# Nanobody substitutions at a peptidase S12 interface

The target is Peptidase S12 Pab87-related C-terminal domain-containing protein.

Target sequence: MLPAATLERYAGRYHANRVGNIVVSIDGNHLKLVAGSFVATLYAESTTRFFAIERDIRFDFEIDDNGHPATLAIDENGVVSERALREK

Starting nanobody, numbered sequentially rather than by an antibody scheme: EVQLVESGGGVVQPGGSLRLSCAASGFTDSNSDMYWYRQAAGIERELIASIFRRGRIRYVDSVKGRFTISRDNSENTMYLQMNSLRAEDTGLYYCAKEDSSGYYYDPLGPPDLYWGQGTLVTVSS

Predicted complex (target, then binder):
Amino acid sequence: MLPAATLERYAGRYHANRVGNIVVSIDGNHLKLVAGSFVATLYAESTTRFFAIERDIRFDFEIDDNGHPATLAIDENGVVSERALREK
Amino acid sequence: EVQLVESGGGVVQPGGSLRLSCAASGFTDSNSDMYWYRQAAGIERELIASIFRRGRIRYVDSVKGRFTISRDNSENTMYLQMNSLRAEDTGLYYCAKEDSSGYYYDPLGPPDLYWGQGTLVTVSS
């Protein structure tokens, strides 16, 4: 279980061309991700890698040179299919 | 007709073990994603373990390290080995299976699941 401060860094809005708008929020001790009709609790594999249990999907937060999460890589069924850009 | 039949539930002491089985029949895709859910009295049904068509296995934190999901496609059967059982594991355990074409499947849509009737697990002194 990751510290709350670490989880708070990832909360925000992200956007990808196919998936569209993605909202990441804090829900208890976990991140929650909403992308259209897809709603999932995210479970940590590392400080930056998270997975869902409803589908074979991982969400990898990628940190920019300033130490901020800038993109979210979406791994669907073992293949990175998109990268979502963080919105301000 | 598709059918899922759970078995292996029972009464055990804390710290004990049980192995649940889920026999599947009538599905067009024997390799489709399968799941274990559980439901305690007065609580919504909870997804606890997943085994996906490509073989990836996932667990919620509360069972990771204690429960092991597996399946045998030649017997169309999924299993849940439950070790180090605790009182909070008491509940009705359901298996679920998706039966859809993989190439028409939307990975970001909710799964369309078929359900078993459940098998009761009671962990009590």

Nothing here comes from an experiment: all structures and effects on binding are computed predictions.

## CDR2 together with CDR3

What does Phe52Ile + Arg54Tyr + Leu108Val do to the starting binder, the first reference?

Prediction: The calculation strongly disfavors it. In the reference, CDR2's Phe52 lies against target residues 54–56, binder Arg54 hydrogen-bonds to the backbone of target Asn77, and CDR3's Leu108 meets target Val19, Phe38 and Ile57. Smaller side chains at 52 and 108 may cover these surfaces poorly, but the variant cannot be placed reliably.

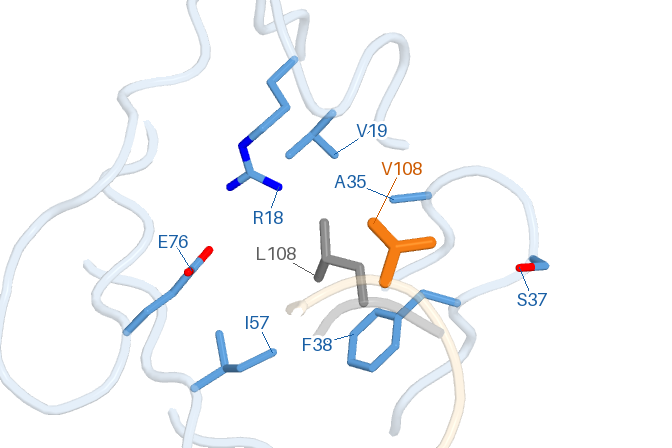
Leu108Val near target Val19, Phe38 and Ile57, with the old side chain gray, the new one orange and target residues blue. In every panel, a dashed line is a polar contact in that particular model; the text goes by what most predictions agree on, which may be fewer bonds.

How does Phe52Arg + Arg56Asn fare?

Prediction: It is expected to impair binding severely, and its docking is uncertain. The substitutions remove an aromatic ring and the charge that pairs binder Arg56 with target Asp56; either loss could matter.

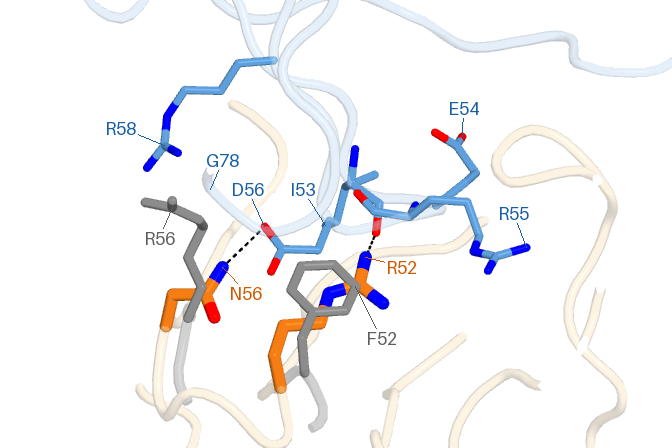
Phe52Arg and Arg56Asn beside target Glu54, Arg55 and Asp56.

What about Phe52Arg + Asp106Glu?

Prediction: This variant is heavily disfavored, with no dependable binding geometry. Binder Asp106 only grazes target Arg55 in the reference, so suspicion falls on position 52, where a positive charge may sit poorly beside that arginine.

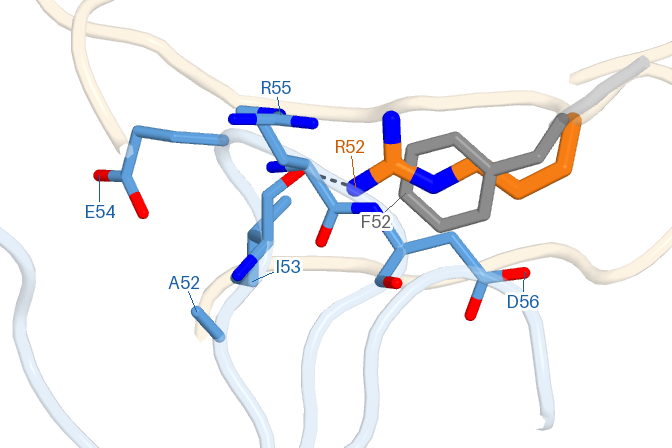
Phe52Arg beside the target loop from Ala52 to Asp56.

What follows from Arg54His + Arg58Ile + Gly109Trp?

Prediction: The modelled interface deteriorates sharply. Binder Ile58 still touches target Phe51 and Ile53 but cannot keep the salt bridge to target Glu45. Binder His54 lacks the hydrogen bond to target Asn77, and framework contacts with target His30 and Tyr43 disappear. Position 109 keeps its backbone bond to target Arg55.

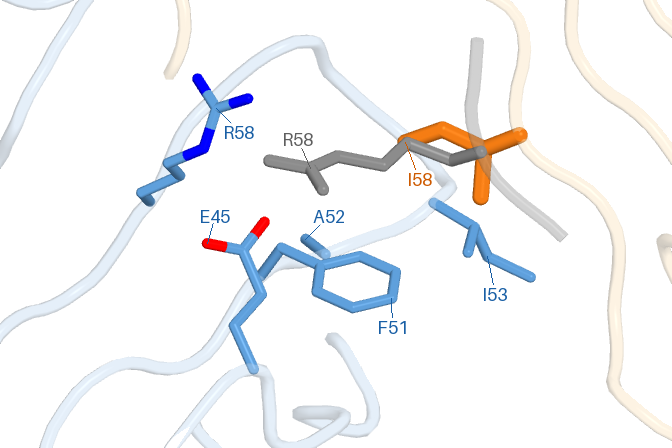
Arg58Ile near target Glu45, Phe51 and Ile53.

How does Arg56Lys + Arg58Asp + Tyr105Phe compare?

Prediction: It is predicted to diminish binding greatly, and no trustworthy complex emerges. Reversing the charge at binder position 58 plausibly turns attraction to target Glu45 into repulsion, though the other substitutions may contribute.

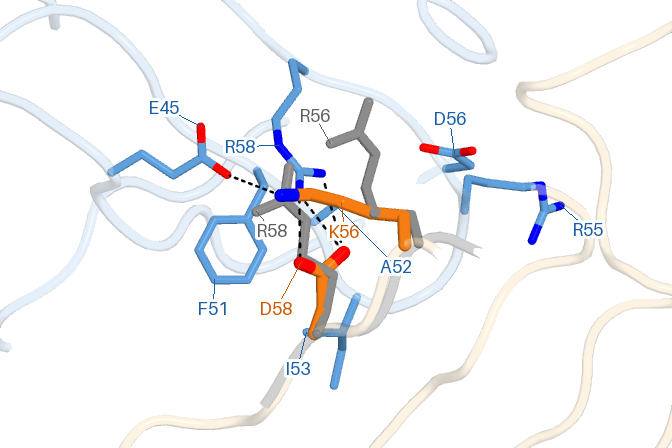
Arg58Asp and Arg56Lys near target Glu45, Asp56 and Arg58.

What is the effect of Arg54Tyr + Arg56His + Gly109Gln?

Prediction: The calculation disfavors it. Binder Tyr54 touches target Asn77 without hydrogen-bonding, and the largely neutral His56 offers target Asp56 a hydrogen bond instead of a salt bridge. Binder Arg58 switches from target Glu45 to Asp56, apparently without making up the loss.

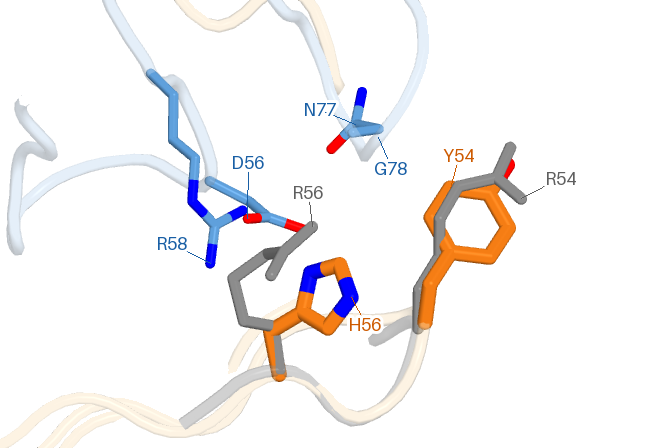
Arg56His and Arg54Tyr near target Asp56 and Asn77.

## The CDR3 loop

What happens with Pro107Ala + Pro111Tyr?

Prediction: The modelled interface improves, and this variant becomes the reference. Position 107 trades a backbone bond to target Arg55 for contact with target Arg18 and Val19, while position 111 stays against Arg55. Binder Asp106 gains hydrogen bonds to target Ser37, although binder Glu98 loses its salt bridge. Removing rigid prolines may let the loop settle differently.

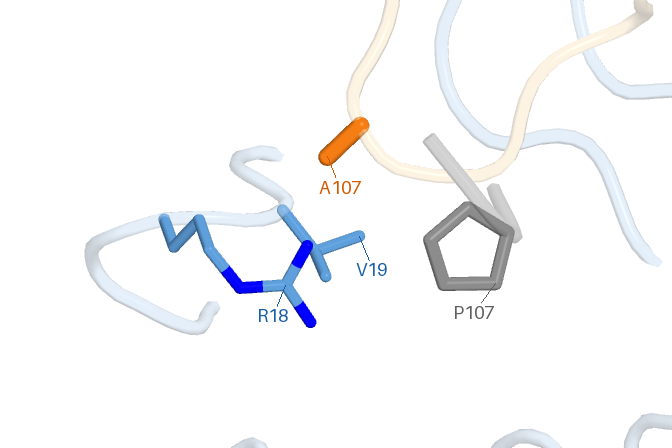
Pro107Ala near target Arg18 and Val19, with the old binder overlaid on the new pose.

Where does Asp106His + Gly109Ser + Tyr111Pro lead?

Prediction: It is predicted to boost binding and is carried forward, restoring Pro111. Position 106 leaves target Ser37 for Arg18, and binder Ser109 makes a backbone hydrogen bond to target Arg55. Binder Ala107 moves to target Glu76, while Leu108 loses a backbone bond but reaches target Ile22 and Ala35. This broader nonpolar contact may explain the gain.

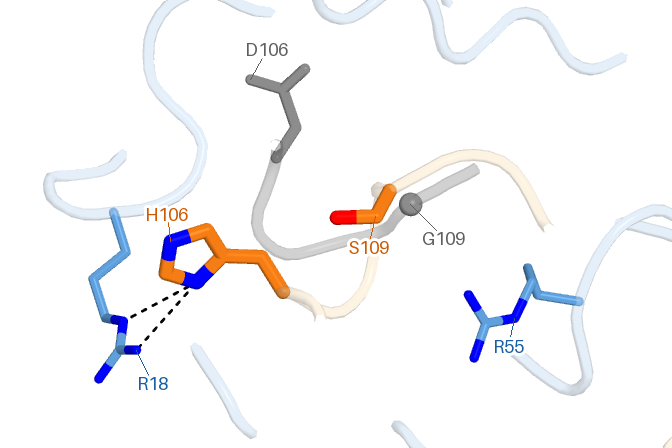
Asp106His and Gly109Ser near target Arg18 and Arg55, with the old binder overlaid on the new pose.

## CDR2 and the interface margins

How does Phe52Lys + Arg58Leu + Ala107His perform?

Prediction: The calculation disfavors it strongly and finds no convincing placement. Likely liabilities are losing the ring that covers target residues 53–56 and the charge that pairs with target Glu45.

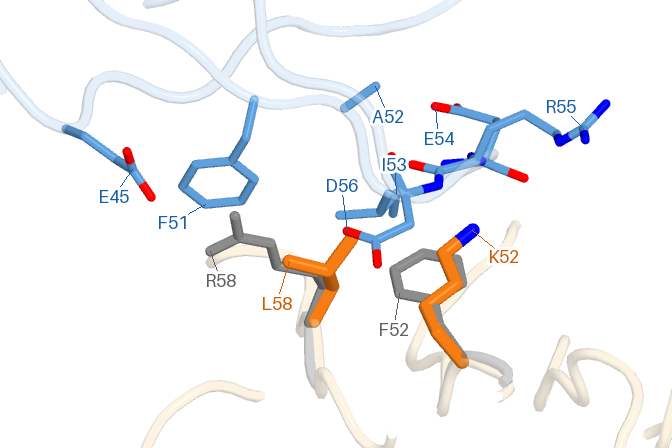
Arg58Leu and Phe52Lys near target Glu45, Ile53 and Arg55, with the variant overlaid on the earlier pose.

What comes of Ser30Thr + Ile57Thr + Gly102Val, one substitution in each CDR?

Prediction: The calculation favors it, making it the new reference. None of these positions touches the target steadily, before or after. Binder Tyr104 gains a hydrogen bond to target Arg55, but the contacts offer no direct explanation.

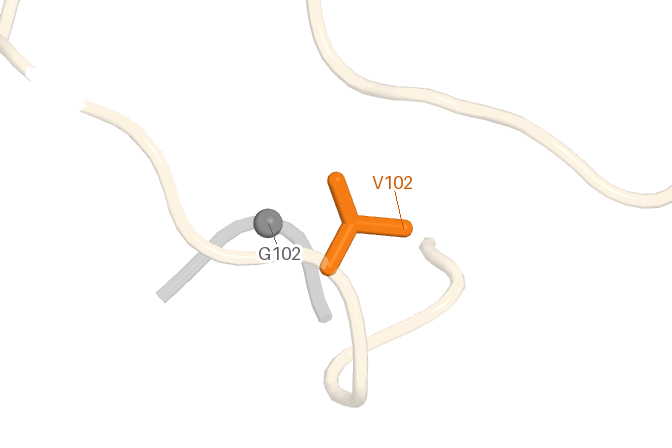
Gly102Val, with no target residue close enough to draw.

## Around target Arg55 and Asp56

What does Tyr35Lys + Glu98Trp + His106Trp bring?

Prediction: The modelled interface deteriorates. The binder shifts, and Trp106 spreads over nonpolar target residues including Val19, Phe38 and Ile74, while binder Leu108 loses target Val19 and Ile22. Position 35 keeps its hydrogen bond to target Glu54 but loses its packing. Binder Glu98's salt bridge to target Arg55, present again in the reference, disappears. The new contacts apparently cannot repay these losses.

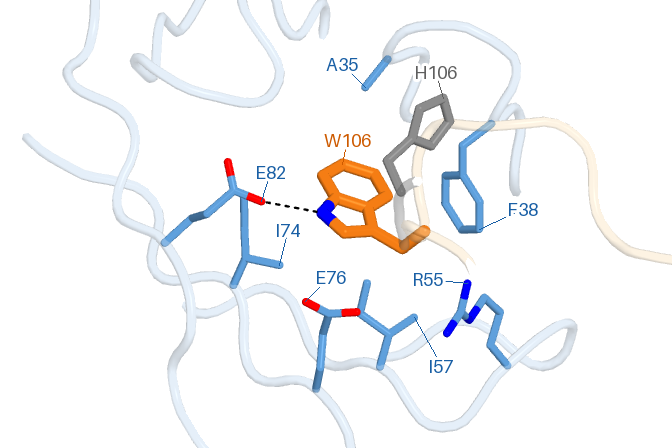
His106Trp near target Phe38, Ile74 and Glu82, with the old binder overlaid on the new pose.

How does Arg56Lys + Tyr104Asp + Ser109Thr turn out?

Prediction: It is expected to impair binding. Binder Lys56 keeps a positive charge yet scarcely reaches target Asp56, suggesting that arginine's reach and shape matter. Position 104 loses its hold on target Arg55, although binder Thr109 adds a hydrogen bond there.

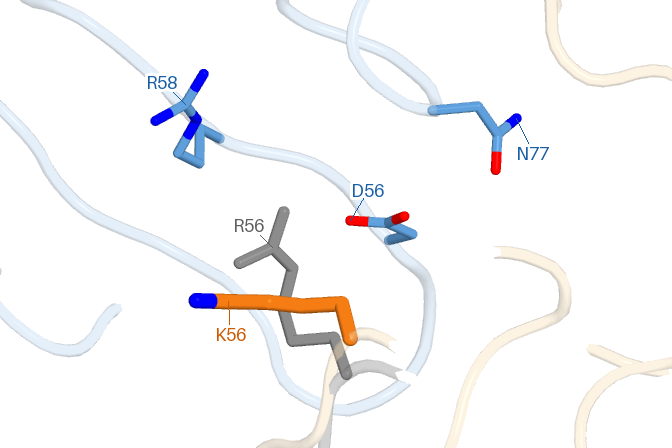
Arg56Lys near target Asp56, Arg58 and Asn77.

What results from Arg58Asn + Ala107Gly + Pro111Glu?

Prediction: Predicted binding diminishes sharply. In a shifted pose, binder Asn58 makes new hydrogen bonds but lacks the salt bridge to target Glu45. Position 111 lets go of target Arg55 despite its new opposite charge, while binder Gly107 bonds to that arginine through its backbone.

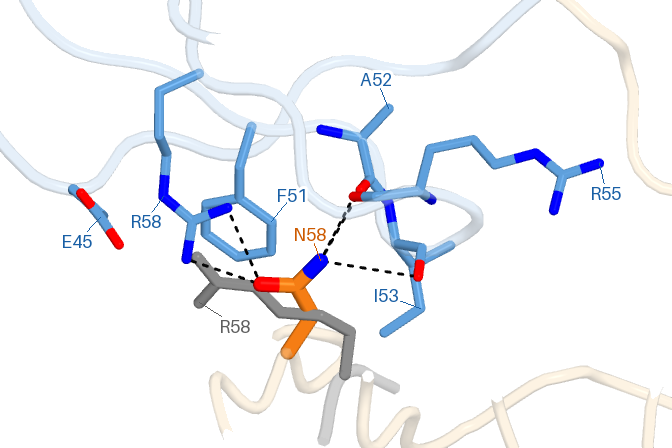
Arg58Asn near target Glu45, Ala52, Arg55 and Arg58.

And Arg56Leu + Tyr105Phe?

Prediction: This pair is disfavored by the calculation. Binder Phe105 preserves tyrosine's contacts with target Arg18, whereas uncharged Leu56 forfeits the salt bridge to target Asp56, making it the likelier cause. Binder Arg54 takes over that pairing, but binder Glu98 and Tyr104 lose their bonds to target Arg55.

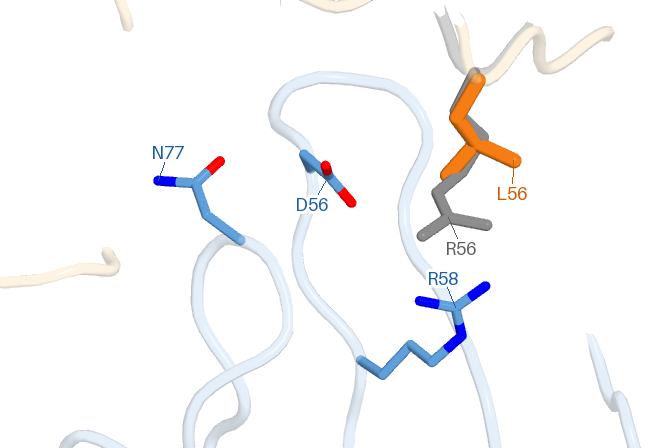
Arg56Leu near target Asp56, Arg58 and Asn77.

## Around target Val19 and Phe38

What does Arg54Lys + Leu108Asp do?

Prediction: It is predicted to impair binding severely. Binder Leu108 nestles among target Val19, Ile22, Ala35, Phe38, Phe59 and Ile74; aspartate retains only Val19, probably because burying a charge among nonpolar groups is costly. Binder Lys54 also nearly loses touch with target Asn77.

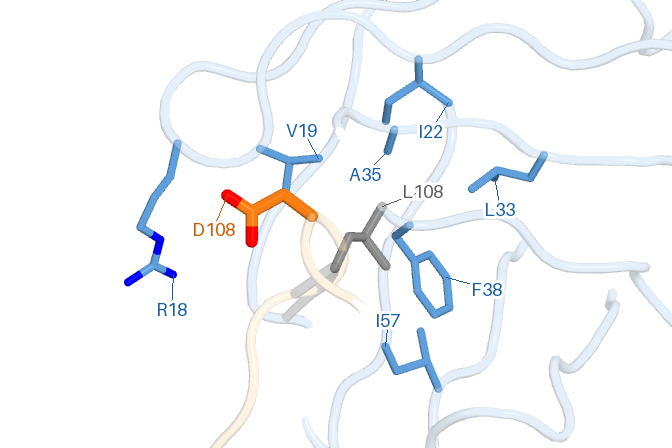
Leu108Asp near target Val19, Ile22, Ala35 and Phe38.

How does Arg54Thr + His106Val + Pro111Trp compare with the reference?

Prediction: The modelled interface deteriorates greatly. The smaller Val106 only brushes target Arg18 and Val19, and binder Tyr104 and Tyr105 lose their packing against target Arg55 and Arg18, respectively. Binder Thr54 hydrogen-bonds to target Asp56 and Trp111 still meets target Arg55, seemingly too little compensation.

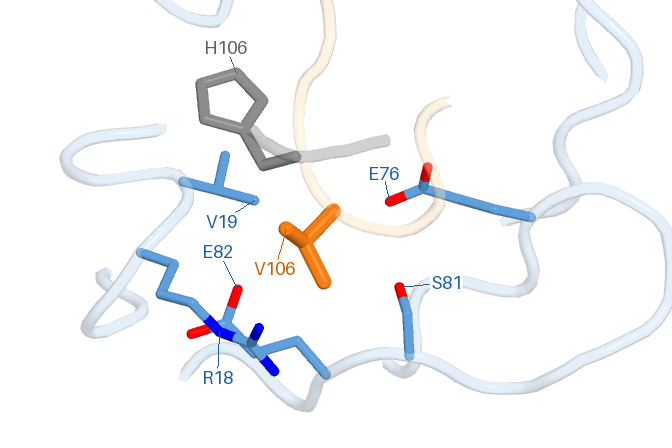
His106Val near target Arg18, Val19 and Glu76.

What is the outcome of Asp33Trp + Ala107Ile + Pro110Tyr?

Prediction: It is strongly disfavored by the calculation. Each larger side chain finds contacts: Trp33 with target Arg55, Ile107 with target Ile57 and Ile74, and Tyr110 with target Glu54 and Val39. However, binder Phe52 loses target Ile53, binder Arg54 loses target Asn77, and binder Glu98 loses its salt bridge. The added bulk may displace existing interactions.

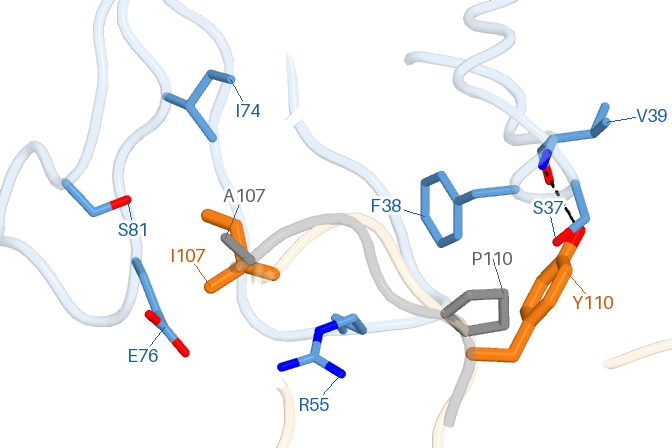
Ala107Ile and Pro110Tyr near target Phe38, Val39, Ile74 and Glu76.

## The whole interface

The best design carries Ser30Thr + Ile57Thr + Gly102Val + Asp106His + Pro107Ala + Gly109Ser and is strongly favored over the start by the calculation. These substitutions arrive in groups, so none earns individual credit.

Final sequence: EVQLVESGGGVVQPGGSLRLSCAASGFTDTNSDMYWYRQAAGIERELIASIFRRGRTRYVDSVKGRFTISRDNSENTMYLQMNSLRAEDTGLYYCAKEDSSVYYYHALSPPDLYWGQGTLVTVSS

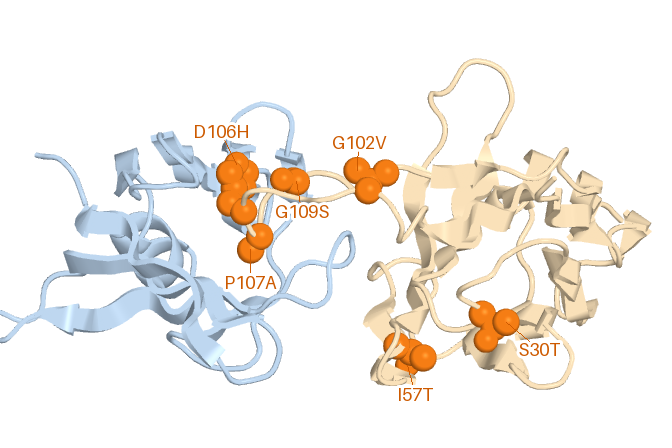
The final complex, with the target pale blue, the binder pale orange and side chains that differ from the start as orange spheres.

In CDR2, the predictions favor aromatic Phe52 against the target's 53–56 loop, with arginines at 54, 56 and 58 facing target Asn77, Asp56 and Glu45, respectively. Binder Tyr35 and Ser50 supply hydrogen bonds to that loop's backbone.

In CDR3, they favor hydrophobic Leu108 in the target's nonpolar patch, flanked by small Ala107 and Ser109. Binder Glu98, Tyr104, Pro111 and the Ser109 backbone surround target Arg55 with opposite charge, packing and hydrogen bonds, while the aromatic residues at 105 and 106 rest against target Arg18.

Although no substitution is tested alone, the predictions argue against replacing binder Phe52 or those CDR2 arginines, even with lysine, and against shrinking or charging Leu108. They also disfavor bulky additions that gain new contacts at the expense of established ones.